# Mutating a minibinder against a FidL-like membrane protein

The target was a FidL-like membrane protein from Enterobacterales.

Target sequence: MRYTKIWLILALNLMITGAALAWYFYTPPLSVACNGYLTFSDKRDSHDFTFDGEVIMQFHPNKTGYITLNGNVENAPNHWEVSRQEMFKWRHVEGELYEIVIQKVERFGHDAMPPGVFEKYVAGLTQGKKRLLAIERTPHDALVISNFYSPVLVCTE

Starting binder: QPPPDTETFRVVYGGGAVIEQPVSAEDVDFLLERRKPPPPPPPDDDDDYLSFLDVLFLNPDDDD

Modelled complex:
Amino acid sequence: MRYTKIWLILALNLMITGAALAWYFYTPPLSVACNGYLTFSDKRDSHDFTFDGEVIMQFHPNKTGYITLNGNVENAPNHWEVSRQEMFKWRHVEGELYEIVIQKVERFGHDAMPPGVFEKYVAGLTQGKKRLLAIERTPHDALVISNFYSPVLVCTE
Amino acid sequence: QPPPDTETFRVVYGGGAVIEQPVSAEDVDFLLERRKPPPPPPPDDDDDYLSFLDVLFLNPDDDD
């Protein structure tokens, strides 16, 4: 009987310690949607490519997400409408850094871009390749997604 | 419609690739603080173009 009370106190302390450690090492889930509009251009000597449109990045709490591209591509003298969704998995690395890995690419019905052209000029995330992103908020509550060198997508949820 | 003080935030990468987007003028200083020195130039080979998404998610290749 006396050892039962000691056992209960010990178990309670172990449970509190375990909960504190779990809480301390808990990585908060990320649930954000970033809708931005941007223009990308690369007009080198023999390379004349422009994308103009909407880029949407969504991070879901279940460690999945997607990148949606909706816009227009010009590669003189050609132009195409692009409408694609790339699905990824993500994990929190540290601080504001997140790692993404592309899983799957889907075309929407109004996407007109030929596959070979898409893979040459637009597709950059090879399936299975890991990429690091930073996700921050400005003091004015805008979301900023950055690559390793600079902010690349600025948006409001 | 965008805020009255919307500015264009512009980042230039090696080889001349450019990303431009409209941002609020109030956020410009935050964004400029995060913009690092110009990225290394791409290889001079025609087969080594950086695609749009390669630039958007550019990482250094500094693993051992």

Every structure and outcome here was computed, and no affinity was measured.

## 1. P39->L + N59->Q + D63->L

We began in the binder's loops. P39 rested on the target's Y149, N59 hydrogen-bonded to the target's L132 backbone, and D63 had no steady partner.

The prediction was that this variant should bind more tightly than the starting design, so it became the baseline. Both new leucines lay against Y149, while Q59 added a bond to the target's K130 backbone and touched its R131 and F148. Longer reach and more nonpolar cover for the tyrosine may both have helped.

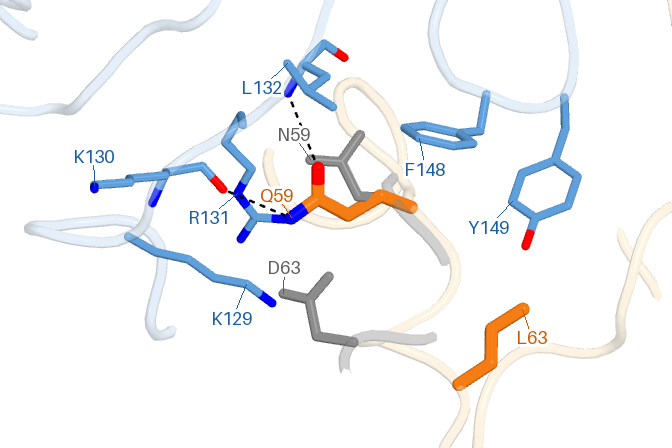
N59->Q and D63->L near the target's K130, L132, F148 and Y149, with old side chains gray, new ones orange and target residues blue. Here and below, any dashes link polar atoms that lie close in one sampled model; a bond that most other predictions lack is treated as absent in the text.

## 2. E26->R + L31->E + R34->F

In the binder's first helix, E26 met the target's H140, L31 sat on its V144, P151 and V154, and R34 formed a salt bridge with its E136.

With these mutations, the modelled association seemed to deteriorate. R26 still touched H140, but E31 left the nonpolar patch and F34 kept only P151. A charge facing that patch and the missing salt bridge were both plausible costs.

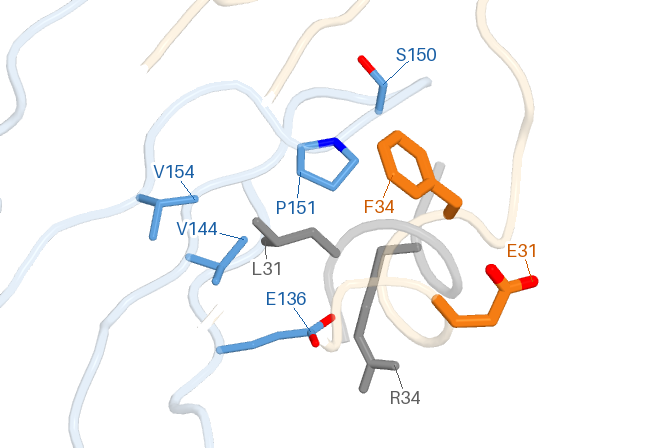
R34->F and L31->E beside the target's E136, V144, P151 and V154.

## 3. Q21->I + P40->Y + L58->Y

Q21, on the binder's second strand, hydrogen-bonded to the target's backbone at V152 and V154. Binder P40 had no steady contact, while L58 paired backbones with the target's F148 and leaned on its Y149.

The mutations left predicted binding about unchanged, and we kept the baseline. Y40 stayed free and Y58 preserved the leucine's contacts. I21 nestled against the target's L38, P151 and V152, perhaps making up for its lost hydrogen bonds.

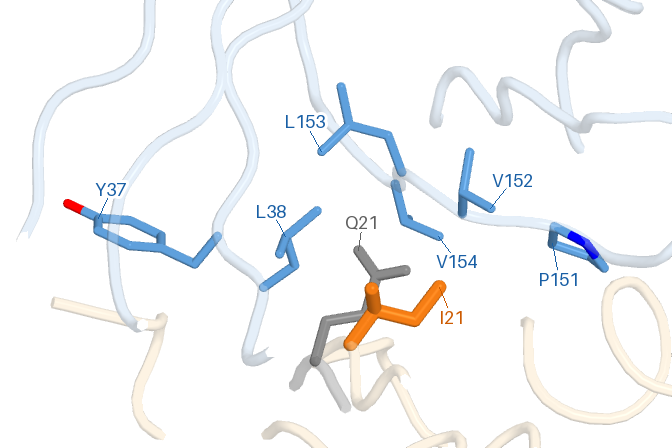
Q21->I among the target's L38, P151, V152 and V154.

## 4. E26->G + L53->M + L58->G

Here E26 touched the target's H140 and L58 its F148 and Y149. L53, in the binder's second helix, sat against the target's L69 and V122.

This variant was predicted to be strongly affinity-lowering. M53 kept V122 and found other nonpolar neighbors, but both glycines only grazed the target, and position 58 lost its backbone pairing. I suspected that a side chain there helped hold the loop in place.

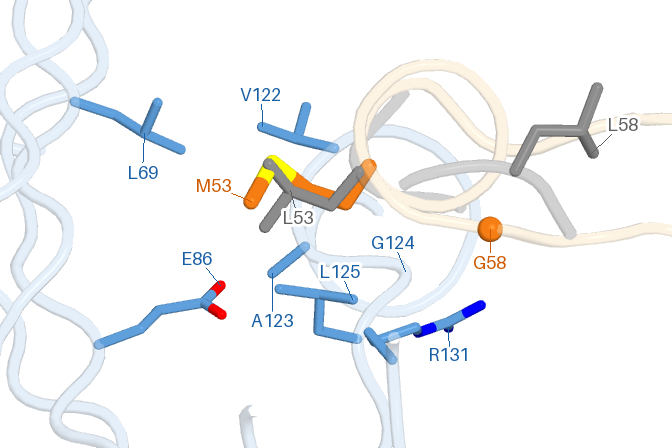
L53->M and L58->G with the target's L69, V122, L125 and R131.

## 5. Q21->H + D46->G + F52->L

Binder Q21 bonded to the target's V152 and V154, and loop residue D46 just brushed its H47. F52, in the second helix, lay among the target's L38, F40, F51 and V122.

Swapping these in left a weaker binder in the model. H21 made neither hydrogen bond, G46 had no partner, and L52 no longer reached L38. Since a variant with I21 had managed without those bonds, poorer filling of the pocket was a reasonable suspect.

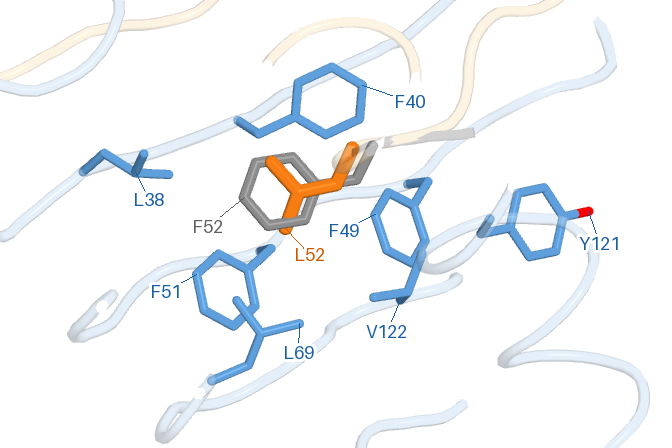
F52->L among the target's L38, F40, F51 and V122.

## 6. Q21->K + K36->P + P40->V + P42->E

Besides strand residue Q21, this variant changed the binder's long loop. There K36 bonded to the target's F148 and paired backbones with its Y149, while P40 and P42 had no steady partners.

On this prediction, binding would be weaker. K21 bonded to the target's P151 backbone instead, V40 reached Y149, and E42 stayed free. P36 touched only the target's S150. Proline has no backbone NH to donate, which may explain the lost pairing.

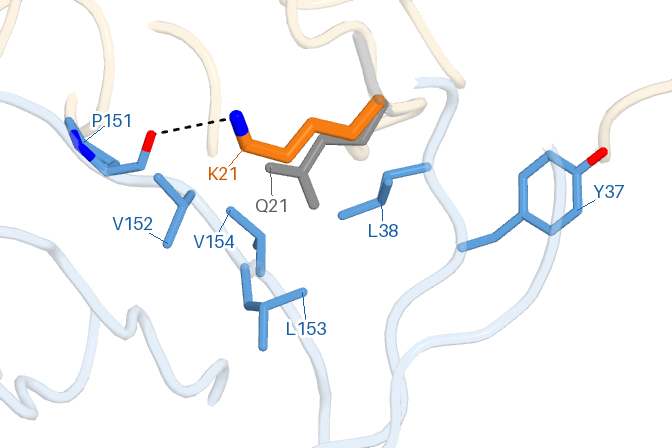
Q21->K beside the target's L38, P151, V152 and V154.

## 7. Q21->R + D61->N + D62->W

Again we had Q21, with its bonds to the target's backbone. In the binder's tail, D61 and D62 formed salt bridges with the target's K129, and D62 also with R131.

By the calculation, this variant should bind far less tightly. It had no reliable placement, so there were no new contacts to read. Removing acids beside a basic patch could have hurt, as could a bulky charge at 21.

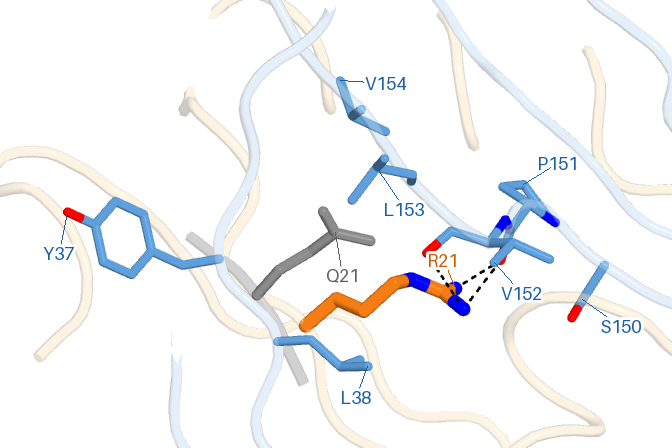
Q21->R near the target's L38, V152 and V154.

## 8. F9->Y + R35->Q + D54->E

F9, on the binder's first strand, rested on the target's P151, which loop residue R35 only skimmed. D54, in the second helix, formed a salt bridge with the target's R131.

With these mutations, the computed association seemed to hold, and the baseline stayed. Y9 added a hydrogen bond to the P151 backbone, Q35 remained peripheral, and E54 touched the target's G124 but lost the bridge. Gain and loss may have cancelled, or neither mattered much.

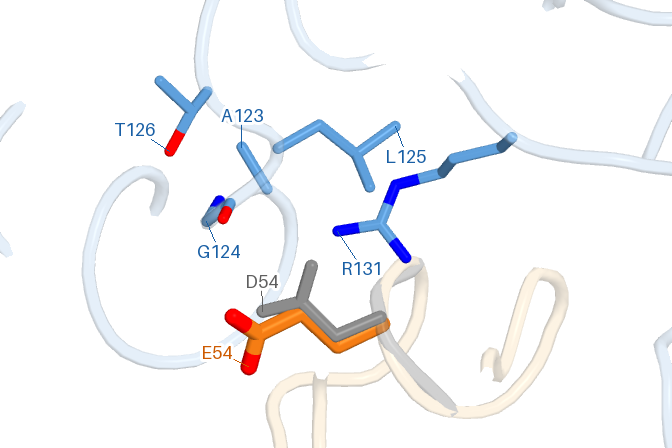
D54->E near the target's G124 and R131.

## 9. E20->Y + P22->D + L58->A

On the binder's second strand, E20 paired backbones with the target's T39, and P22 grazed its Y37. L58 held the loop against the target's F148 and Y149.

These mutations greatly weakened predicted binding, and the model could not settle on a complex. Leucine and tyrosine had served at 58, whereas glycine and now alanine accompanied large losses. That suggested a need for bulk, though the strand mutations could also have been responsible.

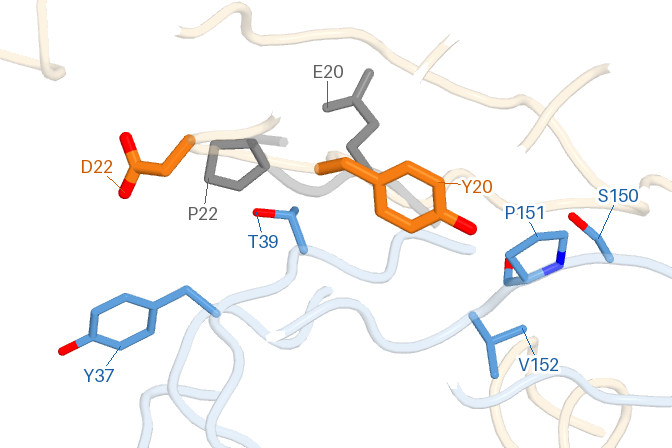
E20->Y and P22->D, laid onto the baseline's pose, near the target's Y37 and T39.

## 10. V11->I + L31->Y + K36->R

Binder V11 touched the target's S150, L31 covered its V144, P151 and V154, and K36 gripped its F148 and Y149.

The computation marked this variant as affinity-lowering. I11 kept its contact, but Y31 lost V144, and R36 only brushed Y149. Leucine probably fitted the patch better than either glutamate or tyrosine, and the backbone pairing at 36 had vanished with arginine just as with proline.

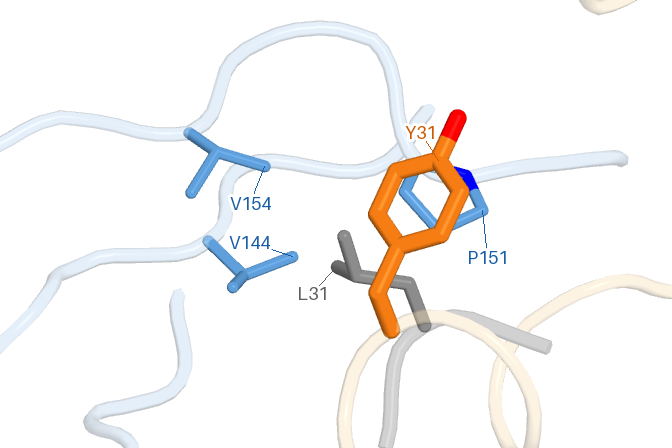
L31->Y against the target's V144, P151 and V154.

## 11. Y13->R + D27->P + S51->F

Binder Y13 hydrogen-bonded to the target's N147, and D27 to its T138 and H140. S51, just before the second helix, bonded to the target's backbone from V122 to G124.

Swapping these in gave a much weaker predicted binder, with no trustworthy pose. Proline could have distorted the first helix, and phenylalanine lacks serine's hydroxyl and small size, but no single cause could be isolated.

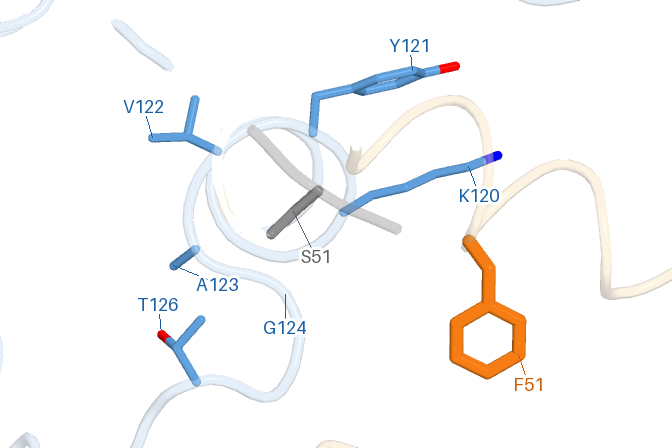
S51->F, laid onto the baseline's pose, beside the target's V122, A123 and G124.

## 12. E26->D + F30->K + D54->E

Binder E26 met the target's H140, and D54 its R131. F30, in the first helix, spread across the target's E136, T138, P139 and V144.

On this prediction, the mutations would make binding weaker. D26 still touched H140, E54 again lost its bridge, and K30 made only glancing contact with E136. Because E54 had appeared in a neutral variant, losing the broad aromatic face seemed the likelier cause.

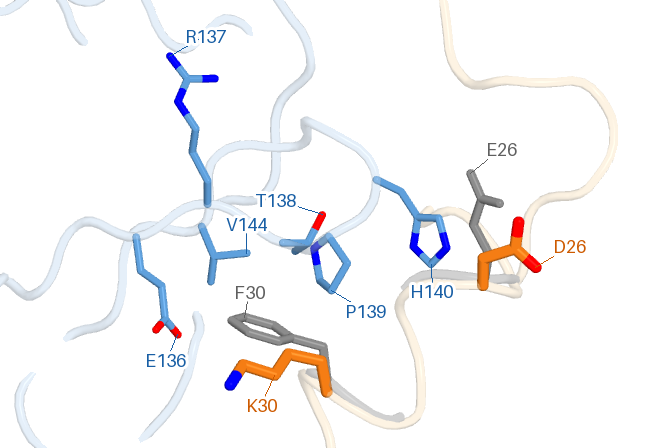
F30->K and E26->D with the target's E136, T138, P139, H140 and V144.

## 13. F9->Y + P22->R + D27->E + R35->E

Binder F9 lay on the target's P151, and D27 bonded to its T138 and H140. Binder P22 and R35 were at the fringe of the interface.

The model indicated that this variant should bind more tightly, and it became the baseline. Y9 stayed on P151, while E27 kept the T138 bond and lay against H140. R22 and E35 remained marginal. Elsewhere, binder P42 reached the target's R44, but the contacts did not clearly explain the gain.

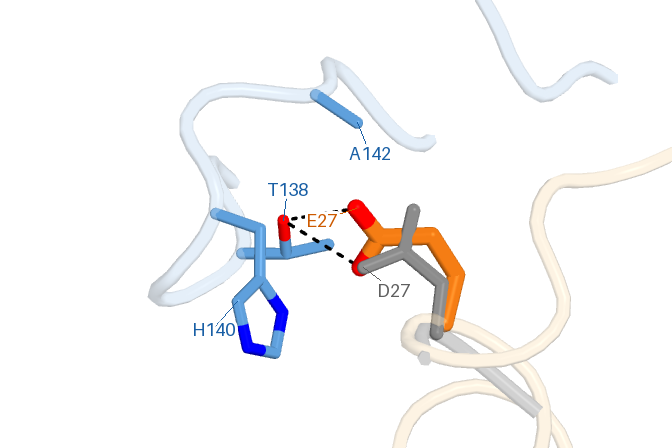
D27->E beside the target's T138, H140 and A142.

## 14. E35->R + D44->S + Y49->P + D61->E

Binder E35 skimmed the target's S150, D44 met its R44 and H47, and D61 bridged to its K129. Binder Y49 hydrogen-bonded to the target's D42 and lay against its R44, H47, K120 and Y121.

With these loop mutations, the predicted association seemed to deteriorate. R35 settled on S150, but S44 and E61 had no steady partners, and P49 kept only H47. The long loop had probably lost an anchor, and the tail's broken salt bridge may have added to the cost.

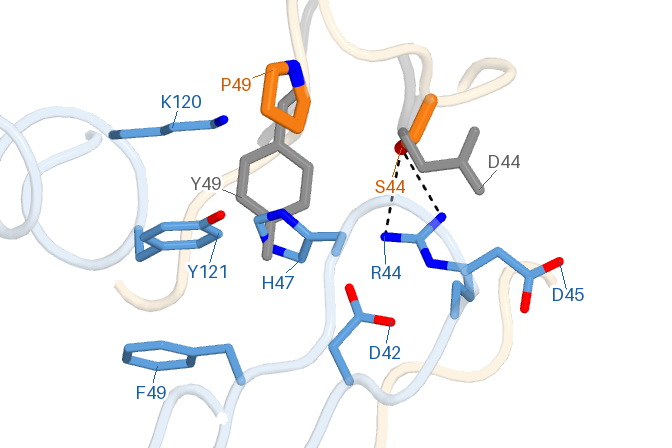
Y49->P and D44->S near the target's D42, R44, H47, K120 and Y121.

## 15. D5->P + D48->N + L56->M

Binder D5 and D48 had no steady target contacts. L56, in the second helix, touched the target's V152 and bonded through its own backbone to the target's N147.

These mutations strengthened predicted binding, and all were carried forward. P5 and N48 stayed free, while M56 kept the old contacts and also reached the target's L38. Flexible methionine may have filled that space better, although removing the acids could have contributed.

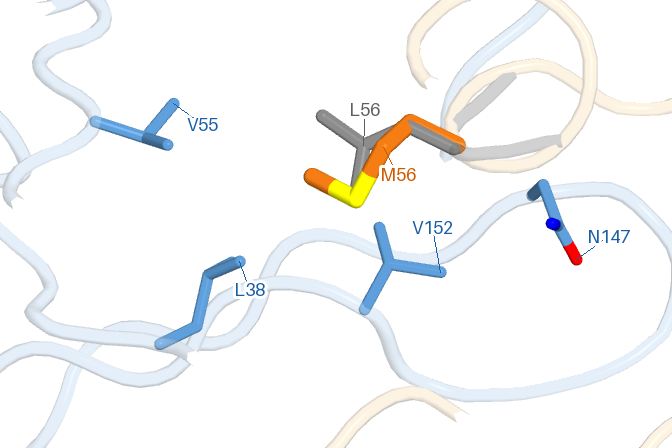
L56->M among the target's L38, V55, N147 and V152.

## 16. Y13->S + Y49->D + M56->V

Binder Y13 now bonded to the target's N147 and S150, Y49 to its D42, and M56 lay against its L38 and V152.

This variant was computed to be sharply affinity-lowering, and no dependable pose emerged. Every mutation shortened a contacting side chain, and D49 would have put an acid near the target's D42. Any of these might have undermined the fit.

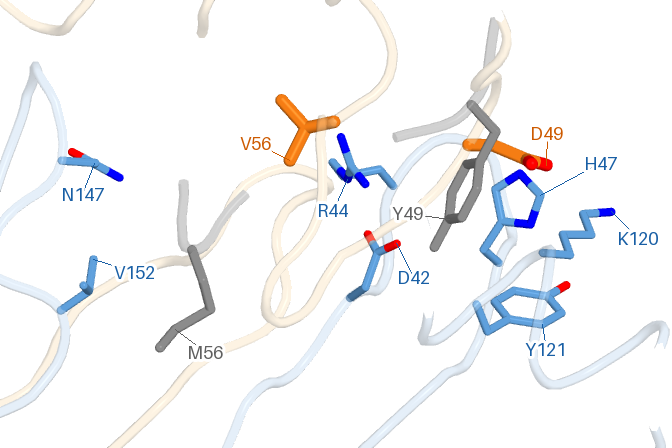
Y49->D and M56->V, laid onto the baseline's pose, with the target's D42, H47, Y121 and V152.

## 17. P42->I + D44->S + V55->I + Q59->N

Binder P42 and D44 both touched the target's R44, and V55 sat on its F40. Q59 hydrogen-bonded to the target's backbone at K130 and L132.

Swapping these in left a weaker predicted binder. I42, S44 and I55 kept those neighbors, but N59 lost its hydrogen bonds, and binder D61 lost its bridge to K129. The shorter amide probably secured the tail less well, echoing variant 1, though D44->S had now appeared in two weaker variants.

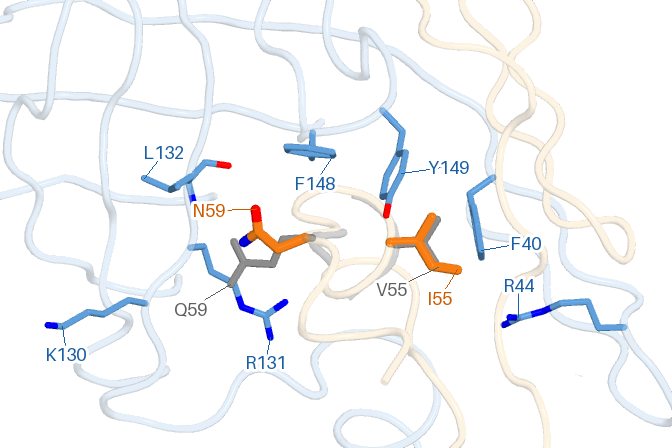
Q59->N and V55->I with the target's F40, K130, R131 and L132.

## What the predictions favor

The best design was variant 15, which also carried the mutations of variants 1 and 13. Its modelled interface was confident, and its predicted binding was far better than at the start.

Final binder: QPPPPTETYRVVYGGGAVIEQRVSAEEVDFLLEREKPPLPPPPDDDDNYLSFLDVMFLQPDDLD

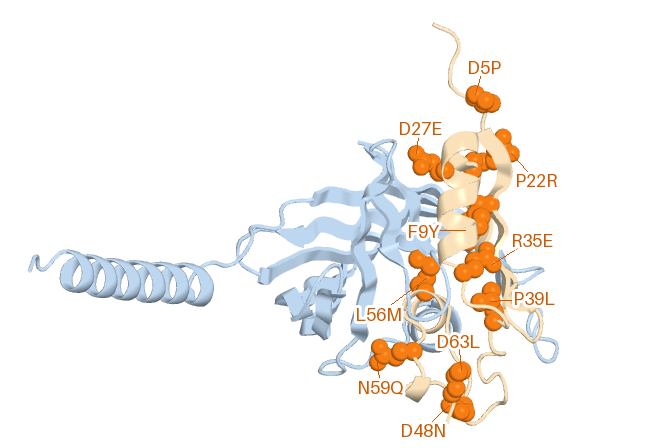
The whole final complex, target pale blue and binder pale orange, with side chains that differ from the start as orange spheres.

Because mutations came in groups, these preferences are inferences. The predictions favored a nonpolar core of binder F52, L53, M56 and F57 against the target's L38, F40, L69, V122 and V152, with F30 and L31 covering the patch around its V144. Binder V18 and E20 paired backbones with the target's S41 and T39, and position 21 accepted glutamine or isoleucine.

Around that core, the models favored tyrosines at binder positions 13 and 49, serine at 51, lysine at 36, a large side chain at 58 and glutamine at 59. Charges complemented the target, with binder R34 facing E136, and binder D61 and D62 facing K129 and R131.

The changes to avoid, on these predictions, were charges at binder positions 21, 30 or 31, prolines at 27, 36 or 49, and shrinking the side chains at 13, 49, 52 or 58.